# Reviewing a nanobody interface with a BrnT family toxin

The target, a BrnT family toxin from a Candidatus Gottesmanbacteria bacterium: MTLKPGIVSFDWDEGNLDKSRRKHGVTPEEAESVFSDEEGFVLPDERHSDQEERQVLFGKSDRQRHLFVVFTIRDSTVRIISARGMHRKEIVKYETIKKDTDV

The starting binder, a 123-residue nanobody: QVQLQESGGGLVQAGGSLRLTCALSERVARLATTGWFRQPPGKEREFVASLLRLVGLTHYTDSVKGRFTISRDNAENTLYLQMNSLKTEDTAVYYCAAAKKPVYSDAEEYDYWGQGTQVTVSS

Modelled complex:
């Protein structure tokens, strides 16, 4: 019996593969990096109506950008729908929720 | 400094249930992944289950699917492994672990490890 290597799978379809890069300058790799943010948090997507699985990750990327990442879970994988820079109010919310981590 | 501490191991009859608990430090509680591994007697450590903090996504090794449930209490910074329908093959030292990155089955990607708790399933 052997352990198999495993990294969390991110699923990118043809429609989403470069969309965030083209529109917001966020590569797939940078968007994925937000899922490692120790200070990140997730809220339901406020604008969803019948898309109950959509969620928003507020976090910082490996390039230290505040990103707003819309995603869903499908087949035990993360499907990133879009990623953009946070708006000013969102940054304030993120920084307010962020705990003092220097304890 | 203490990062993870397992508890809840013991002796249980086959078909029984046991819940393992892992206390997480505040630092470890913020990491991307927490999970459970086990080391059966005379064998290498093997993956059991993982949980991604931000998205709640779980993964399980095939032999425990439907019987084991990984879960987490964020208010108490506690990770659980509920083990139902236990089999003698589940006998092992169980370890909780945590990783800075989103991972699930690769033990080498986990940065912090508990000391382990013995689970023994008798027939």

Numbering runs sequentially along each chain, without an antibody scheme. All structures and outcomes here are computed predictions, untested by experiment.

The site combines a hydrophobic patch (target V8, F35, L57, F71 and I73) with an acidic loop (target D37, E38 and E39). The binder's CDR1 meets the loop, CDR2 spans loop and patch, and CDR3 lies along target G6 to V8. Each mutant is made from the baseline, the best design so far. Substitutions always refer to the binder.

## 1. R30Y/K100L

For R30Y/K100L, we'd expect much weaker binding than the baseline's. In CDR1, R30 rests against target E38 and forms a salt bridge with E39, while K100 in CDR3 grazes target S36. The mutant has no reliable placement. Removing two positive charges near an acidic loop is a plausible cause.

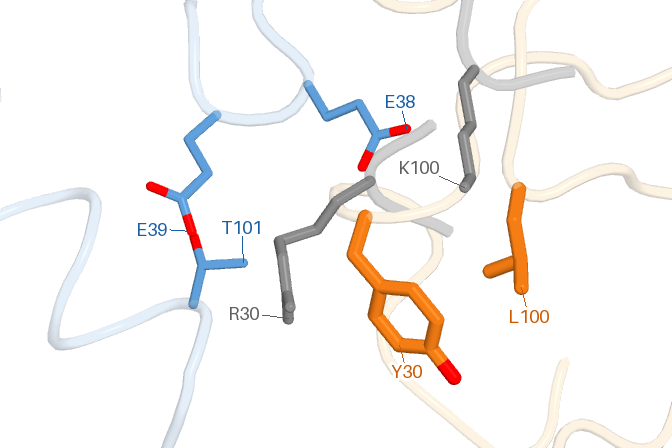
R30Y/K100L beside target E38, E39 and T101, with old side chains gray, new ones orange and target residues blue. The close-ups each come from a single predicted structure, whose polar contacts are dashed; the discussion ignores those that don't recur across predictions.

## 2. A32P/E109Q

A32P/E109Q behaves in the model as a badly compromised binder. A32 sits at the edge of target F35 and S36, and E109 leans on target I7. No dependable complex emerges. Proline may distort CDR1, but its effect cannot be separated from the loss of charge in CDR3.

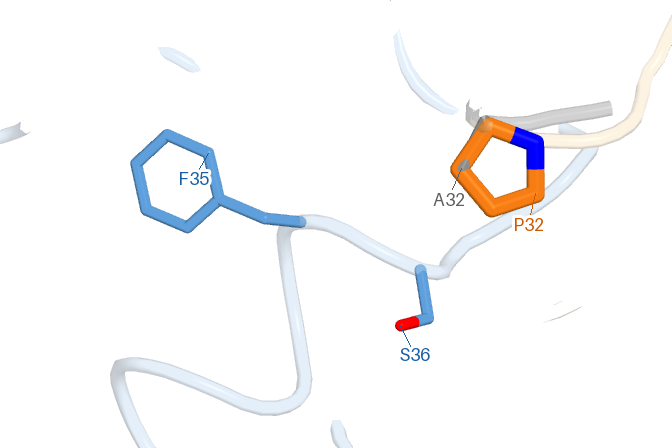
A32P with target F35 and S36.

## 3. V103I/S105A

Built from the baseline, V103I/S105A is predicted to bind neither more strongly nor more weakly. The larger I103 firms up light contacts with target G6 and I7, while A105 loses serine's slight touch on G6. Neighboring Y104 also loses its packing and backbone hydrogen bond with G6, so the changes may cancel. Neither substitution is kept.

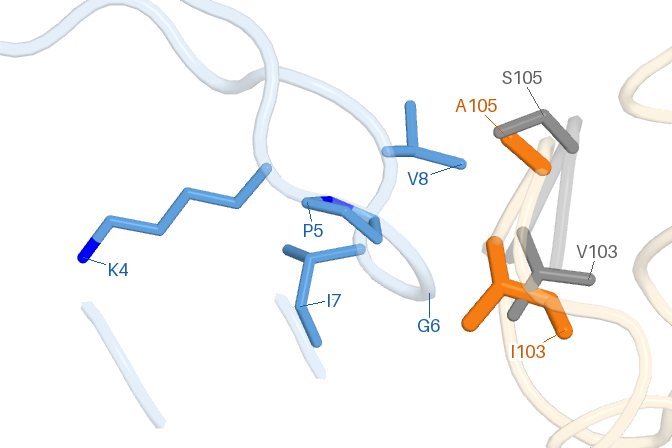
V103I/S105A alongside target K4 to V8.

## 4. R27T/R53Q

We'd expect R27T/R53Q to bind far more weakly than the baseline. R27 forms a salt bridge with target E38, and R53 in CDR2 hydrogen-bonds to the backbone of target D37 and E38. The mutant's position is unresolved, perhaps because both replacements are shorter and uncharged.

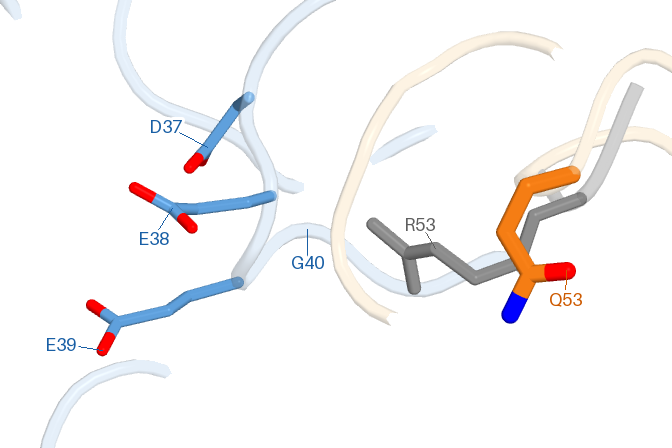
R53Q at the target loop D37 to G40.

## 5. R53Q/V55L/S105N

R53Q/V55L/S105N is modelled as a severely impaired binder. Besides removing R53's charge, it enlarges V55, which nestles against target F35, F71 and I73, and alters the peripheral S105. No convincing arrangement results. Leucine might crowd the patch, though losing the arginine could be enough.

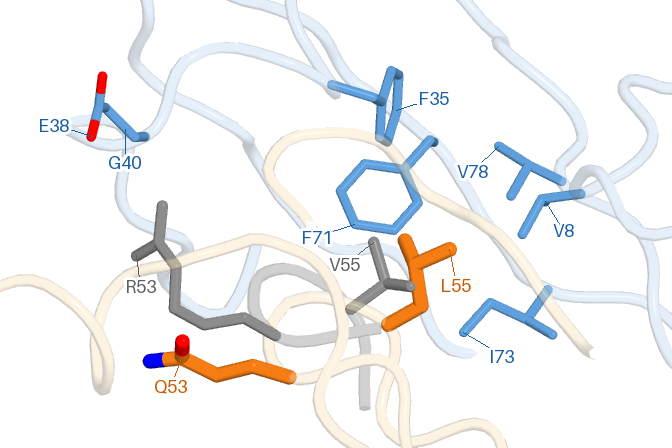
V55L and R53Q near target F35, E38, G40, F71 and I73.

## 6. R53Y/Y104T/S105E

Derived from the baseline, R53Y/Y104T/S105E is predicted to be much the weaker binder. It replaces the arginine at the acidic loop, shrinks Y104 where it covers target G6 to V8, and adds negative charge next door. The complex is poorly defined. As in mutants 4 and 5, the loss of R53 is a suspect.

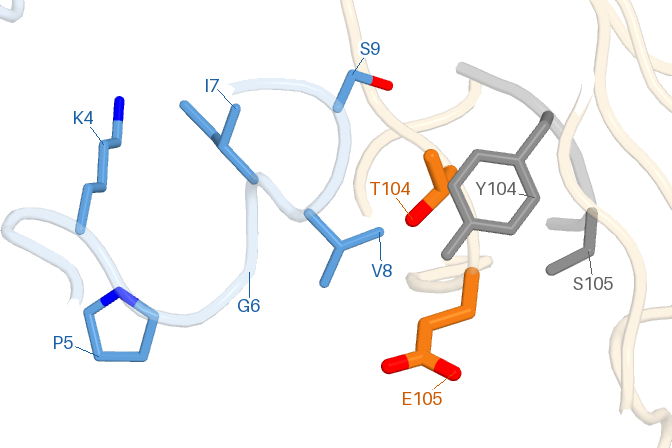
Y104T and S105E beside target K4 to S9.

## 7. R30N/K101L/Y104L

For R30N/K101L/Y104L, expected binding falls far below the baseline's. Asparagine cannot reproduce R30's salt bridge to target E39, K101 loses its charge near target S36, and leucine replaces the aromatic ring along target G6 to V8. With no trustworthy pose, the responsible substitution is unclear.

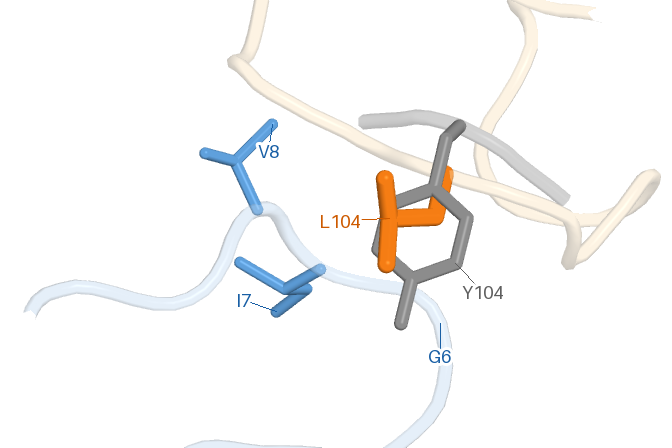
Y104L with target G6, I7 and V8.

## 8. R30H/P102M/Y104G

R30H/P102M/Y104G behaves in the model as an improved binder. P102 lies against target V8 and F35, whereas M102 reaches F10 and F35 and forms a backbone hydrogen bond to S36. Methionine offers both a flexible hydrophobic chain and the backbone NH that proline lacks.

H30 stays against target E38 without the E39 salt bridge. G104 gives up tyrosine's packing but keeps the backbone bond to target G6. Binder A32 and L57 gain contact with target S36 and I73 respectively, while binder L54 leaves target L57. M102 is an attractive explanation, though it is not isolated. All three substitutions enter the baseline.

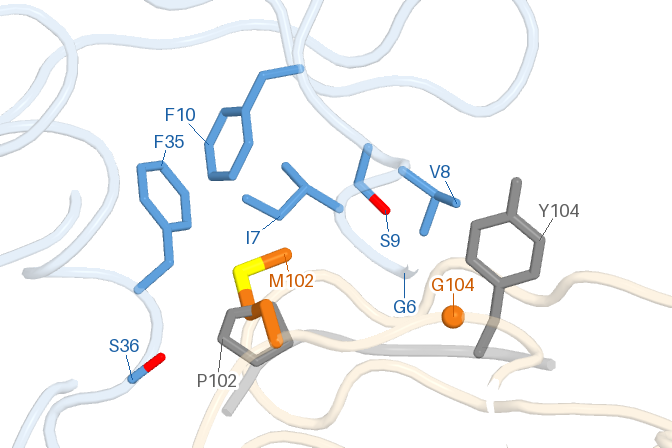
P102M and Y104G with target G6 to F10, F35 and S36.

## 9. L54K/V103S

Made from this new baseline, L54K/V103S is predicted to bind far less well. L54 in CDR2 presses against target F35 and V42, while V103 only brushes target G6 and V8. The mutant finds no settled position, plausibly because a charged lysine suits that hydrophobic surface poorly.

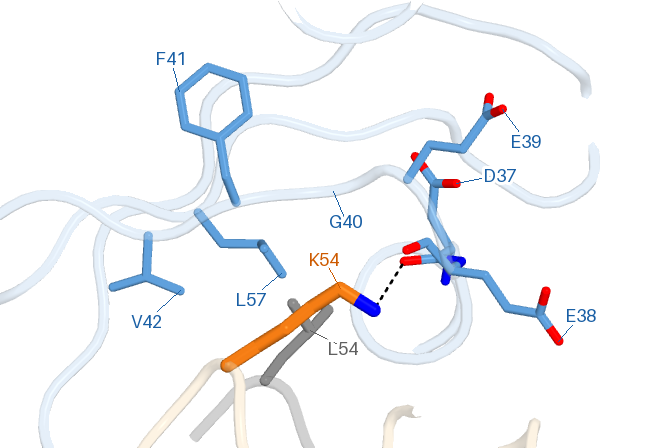
L54K near target D37 to V42 and L57.

## 10. L31N/L54Q/M102T

We'd expect L31N/L54Q/M102T to bind much more weakly than the baseline. Polar residues replace L31 against target E38, L54 against target F35 and V42, and M102 against target F10 and F35. The placement becomes uncertain, consistent with losing nonpolar contact from all three CDRs.

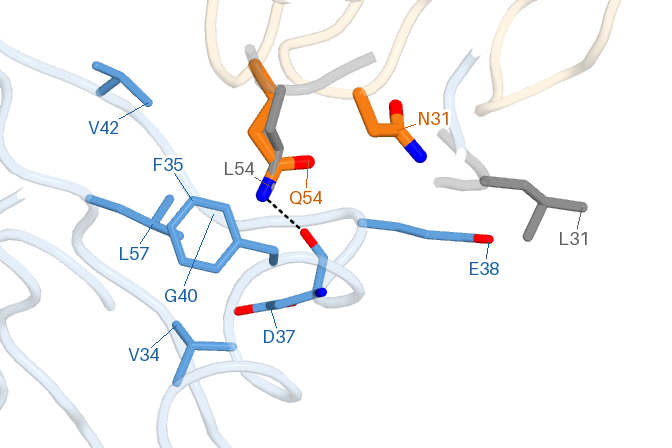
L54Q and L31N near target F35, E38, V42 and L57.

## 11. L54Y/M102N

L54Y/M102N is modelled as a heavily compromised binder. Both original side chains contact target F35, and the mutant yields no reliable complex. Tyrosine may be too bulky for leucine's place, and asparagine too short and polar for methionine's.

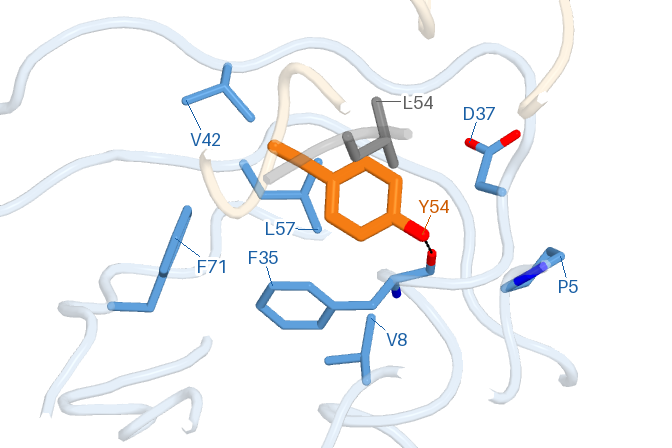
L54Y among target V8, F35, V42, L57 and F71.

## 12. V28A/S105A

Built from the baseline, V28A/S105A is predicted to be the stronger binder. Neither position holds a lasting target contact before or after, so direct contacts do not explain the gain. Binder R27 does regain its salt bridge to target E38, suggesting that A28 might help position CDR1. Both substitutions are carried forward.

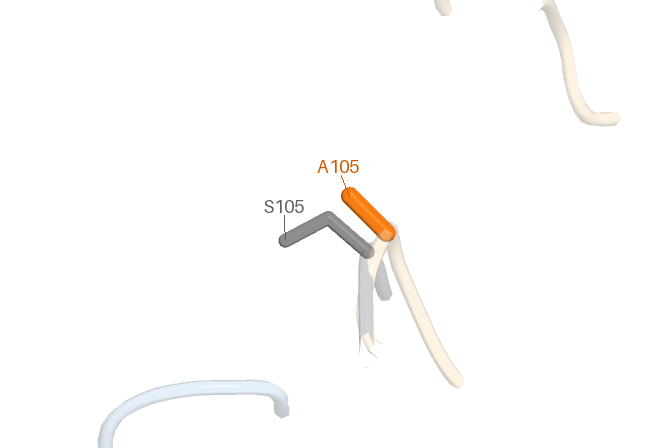
S105A, with no target residue close enough to draw.

## 13. H30F/K100N

For H30F/K100N, we'd expect far weaker binding than the updated baseline's. F30 makes only glancing contact with target E38, where histidine sat firmly, and N100 skims target S36 and E38. Binder V55 also loses target V78. Removing a polar ring and a positive charge may loosen the fit at the acidic loop.

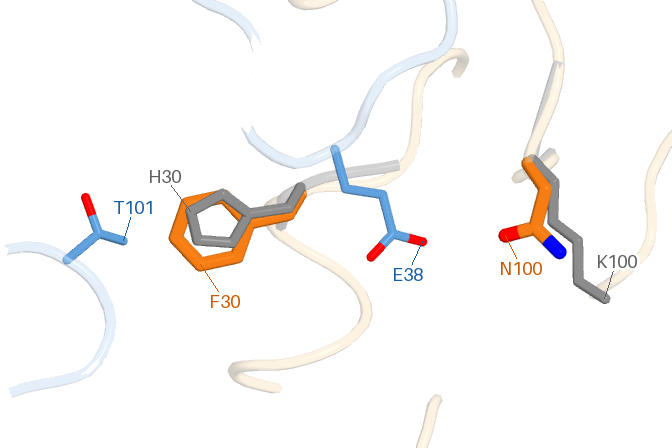
H30F/K100N with target E38 and T101.

## 14. L31Y/K100L

L31Y/K100L behaves in the model as a much poorer binder. Y31 largely loses leucine's contact with target E38. L100 now lies against E38, whereas lysine only grazed target S36. That new contact does not compensate, perhaps because the lysine's charge matters more than close packing.

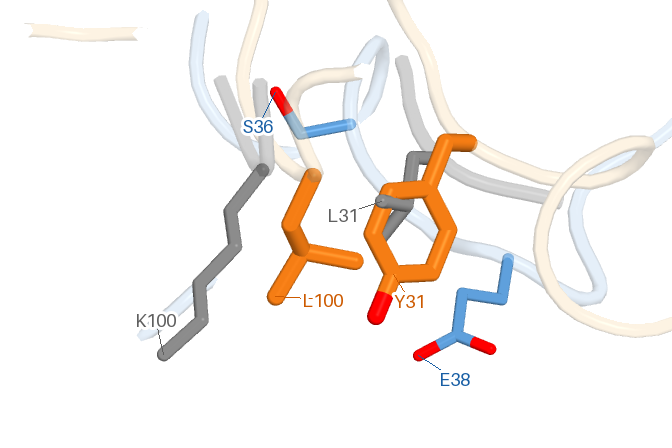
K100L and L31Y with target S36 and E38.

## 15. L31I/L54G

Derived from the baseline, L31I/L54G is predicted to be the weaker binder by a wide margin. Isoleucine changes the branching against target E38, and glycine removes the side chain contacting target F35 and V42. No dependable pose remains. The gap at binder position 54 seems the likelier cause.

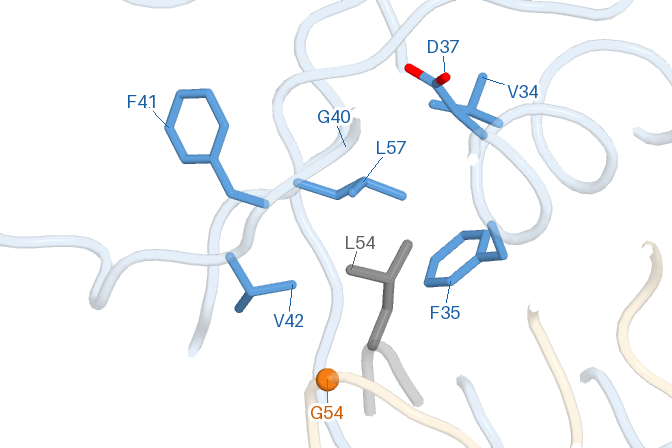
L54G laid onto the earlier design's pose, near target F35, G40, V42 and L57.

## 16. H30R/M102P

We'd expect H30R/M102P to bind more weakly than the baseline. It restores two starting residues. R30 recovers the salt bridge to target E39, but P102 keeps only target F35, losing F10 and the hydrogen bond to S36. Binder A32 also loses target S36. This supports H30 and M102 as a pair and suggests that the salt bridge cannot replace methionine's contacts.

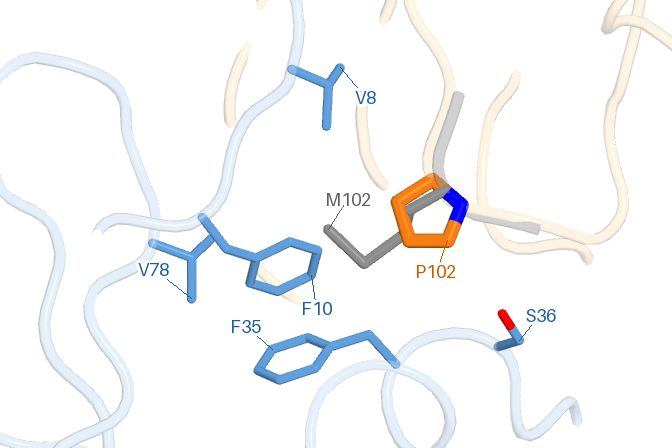
M102P with target V8, F10, F35, S36 and V78.

## 17. R27Y/M102L/G104H

R27Y/M102L/G104H is modelled as a greatly impaired binder. Y27 still touches target E38 but cannot form a salt bridge. L102 keeps target F10 and F35 and adds V8, yet loses the S36 hydrogen bond. H104 meets target G6 and V8, where glycine no longer has a steady contact, and binder D106 reaches G6. The added packing apparently cannot offset the lost polar interactions.

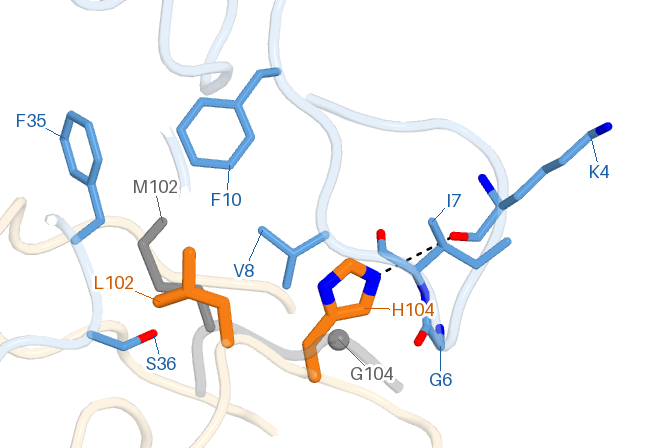
M102L and G104H near target G6, V8, F10, F35 and S36.

## 18. R27K/K100N/E109L

Built from the baseline, R27K/K100N/E109L is predicted to bind far more weakly. K27 preserves the salt bridge to target E38 but not arginine's packing, and binder L31 loses E38 too. N100 only brushes target S36 and E38, while L109 gains a faint contact with target I7. Lysine may be an incomplete substitute for arginine, although the lost K100 charge could also be responsible.

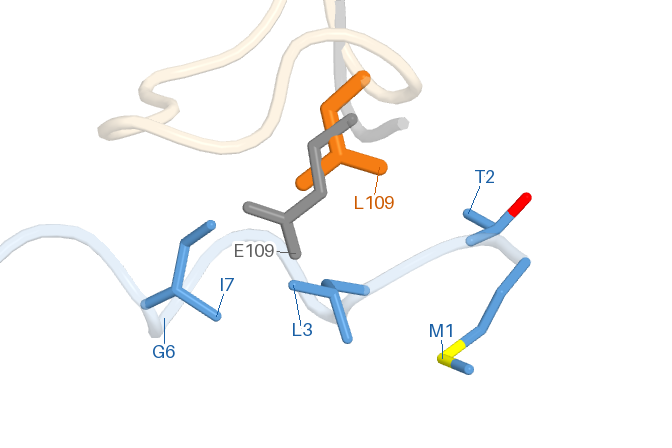
E109L near target M1 to L3, G6 and I7.

## 19. R27K/L54A/L57F

For R27K/L54A/L57F, expected binding is far below the baseline's. Alongside the arginine-to-lysine swap at target E38, it shortens L54 at target F35 and V42 and enlarges binder L57 against target I73, S76 and T77. The pose is unresolved, as with every other replacement of L54, so phenylalanine's own effect is unknown.

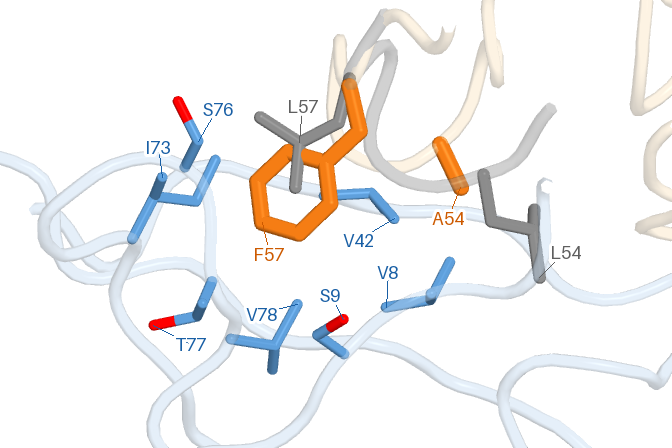
L57F and L54A near target V42, I73 and S76 to V78.

## The final design

Mutant 12 is the best overall, carrying V28A/R30H/P102M/Y104G/S105A. It is predicted to bind far better than the starting nanobody, with moderate confidence in the modelled interface.

Its sequence: QVQLQESGGGLVQAGGSLRLTCALSERAAHLATTGWFRQPPGKEREFVASLLRLVGLTHYTDSVKGRFTISRDNAENTLYLQMNSLKTEDTAVYYCAAAKKMVGADAEEYDYWGQGTQVTVSS

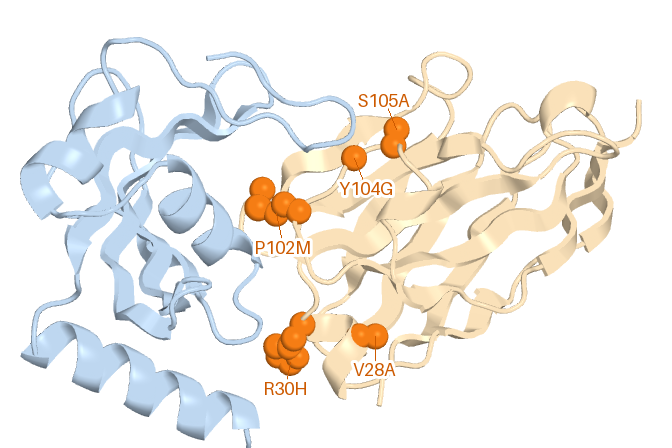
The final complex, with the target pale blue, the binder pale orange and side chains that differ from the start as orange spheres.

## What this target wants

The predictions favor a hydrophobic core around target F35. Binder L54 covers F35 and V42, V55 meets F35, F71, I73 and V78, and binder L52 and L57 line the edges. At binder position 102, they favor methionine, which reaches target F10 and F35 while its backbone bonds to S36.

At the acidic loop, they favor binder R27 for the salt bridge to target E38, and R53 for hydrogen bonds to the backbone of target D37, E38 and G40. Binder H30 and L31 rest against E38, and the small A32 fits against target S36. Binder K100 appears worth keeping despite its slight contact, while small residues suffice at binder positions 28, 104 and 105.

The predictions argue against replacing binder L54 with smaller, polar or aromatic residues, removing the positive charges at binder positions 27, 53 and 100, or trading polar interactions for peripheral packing. Every mutant combines substitutions, so these single-position preferences remain inferences.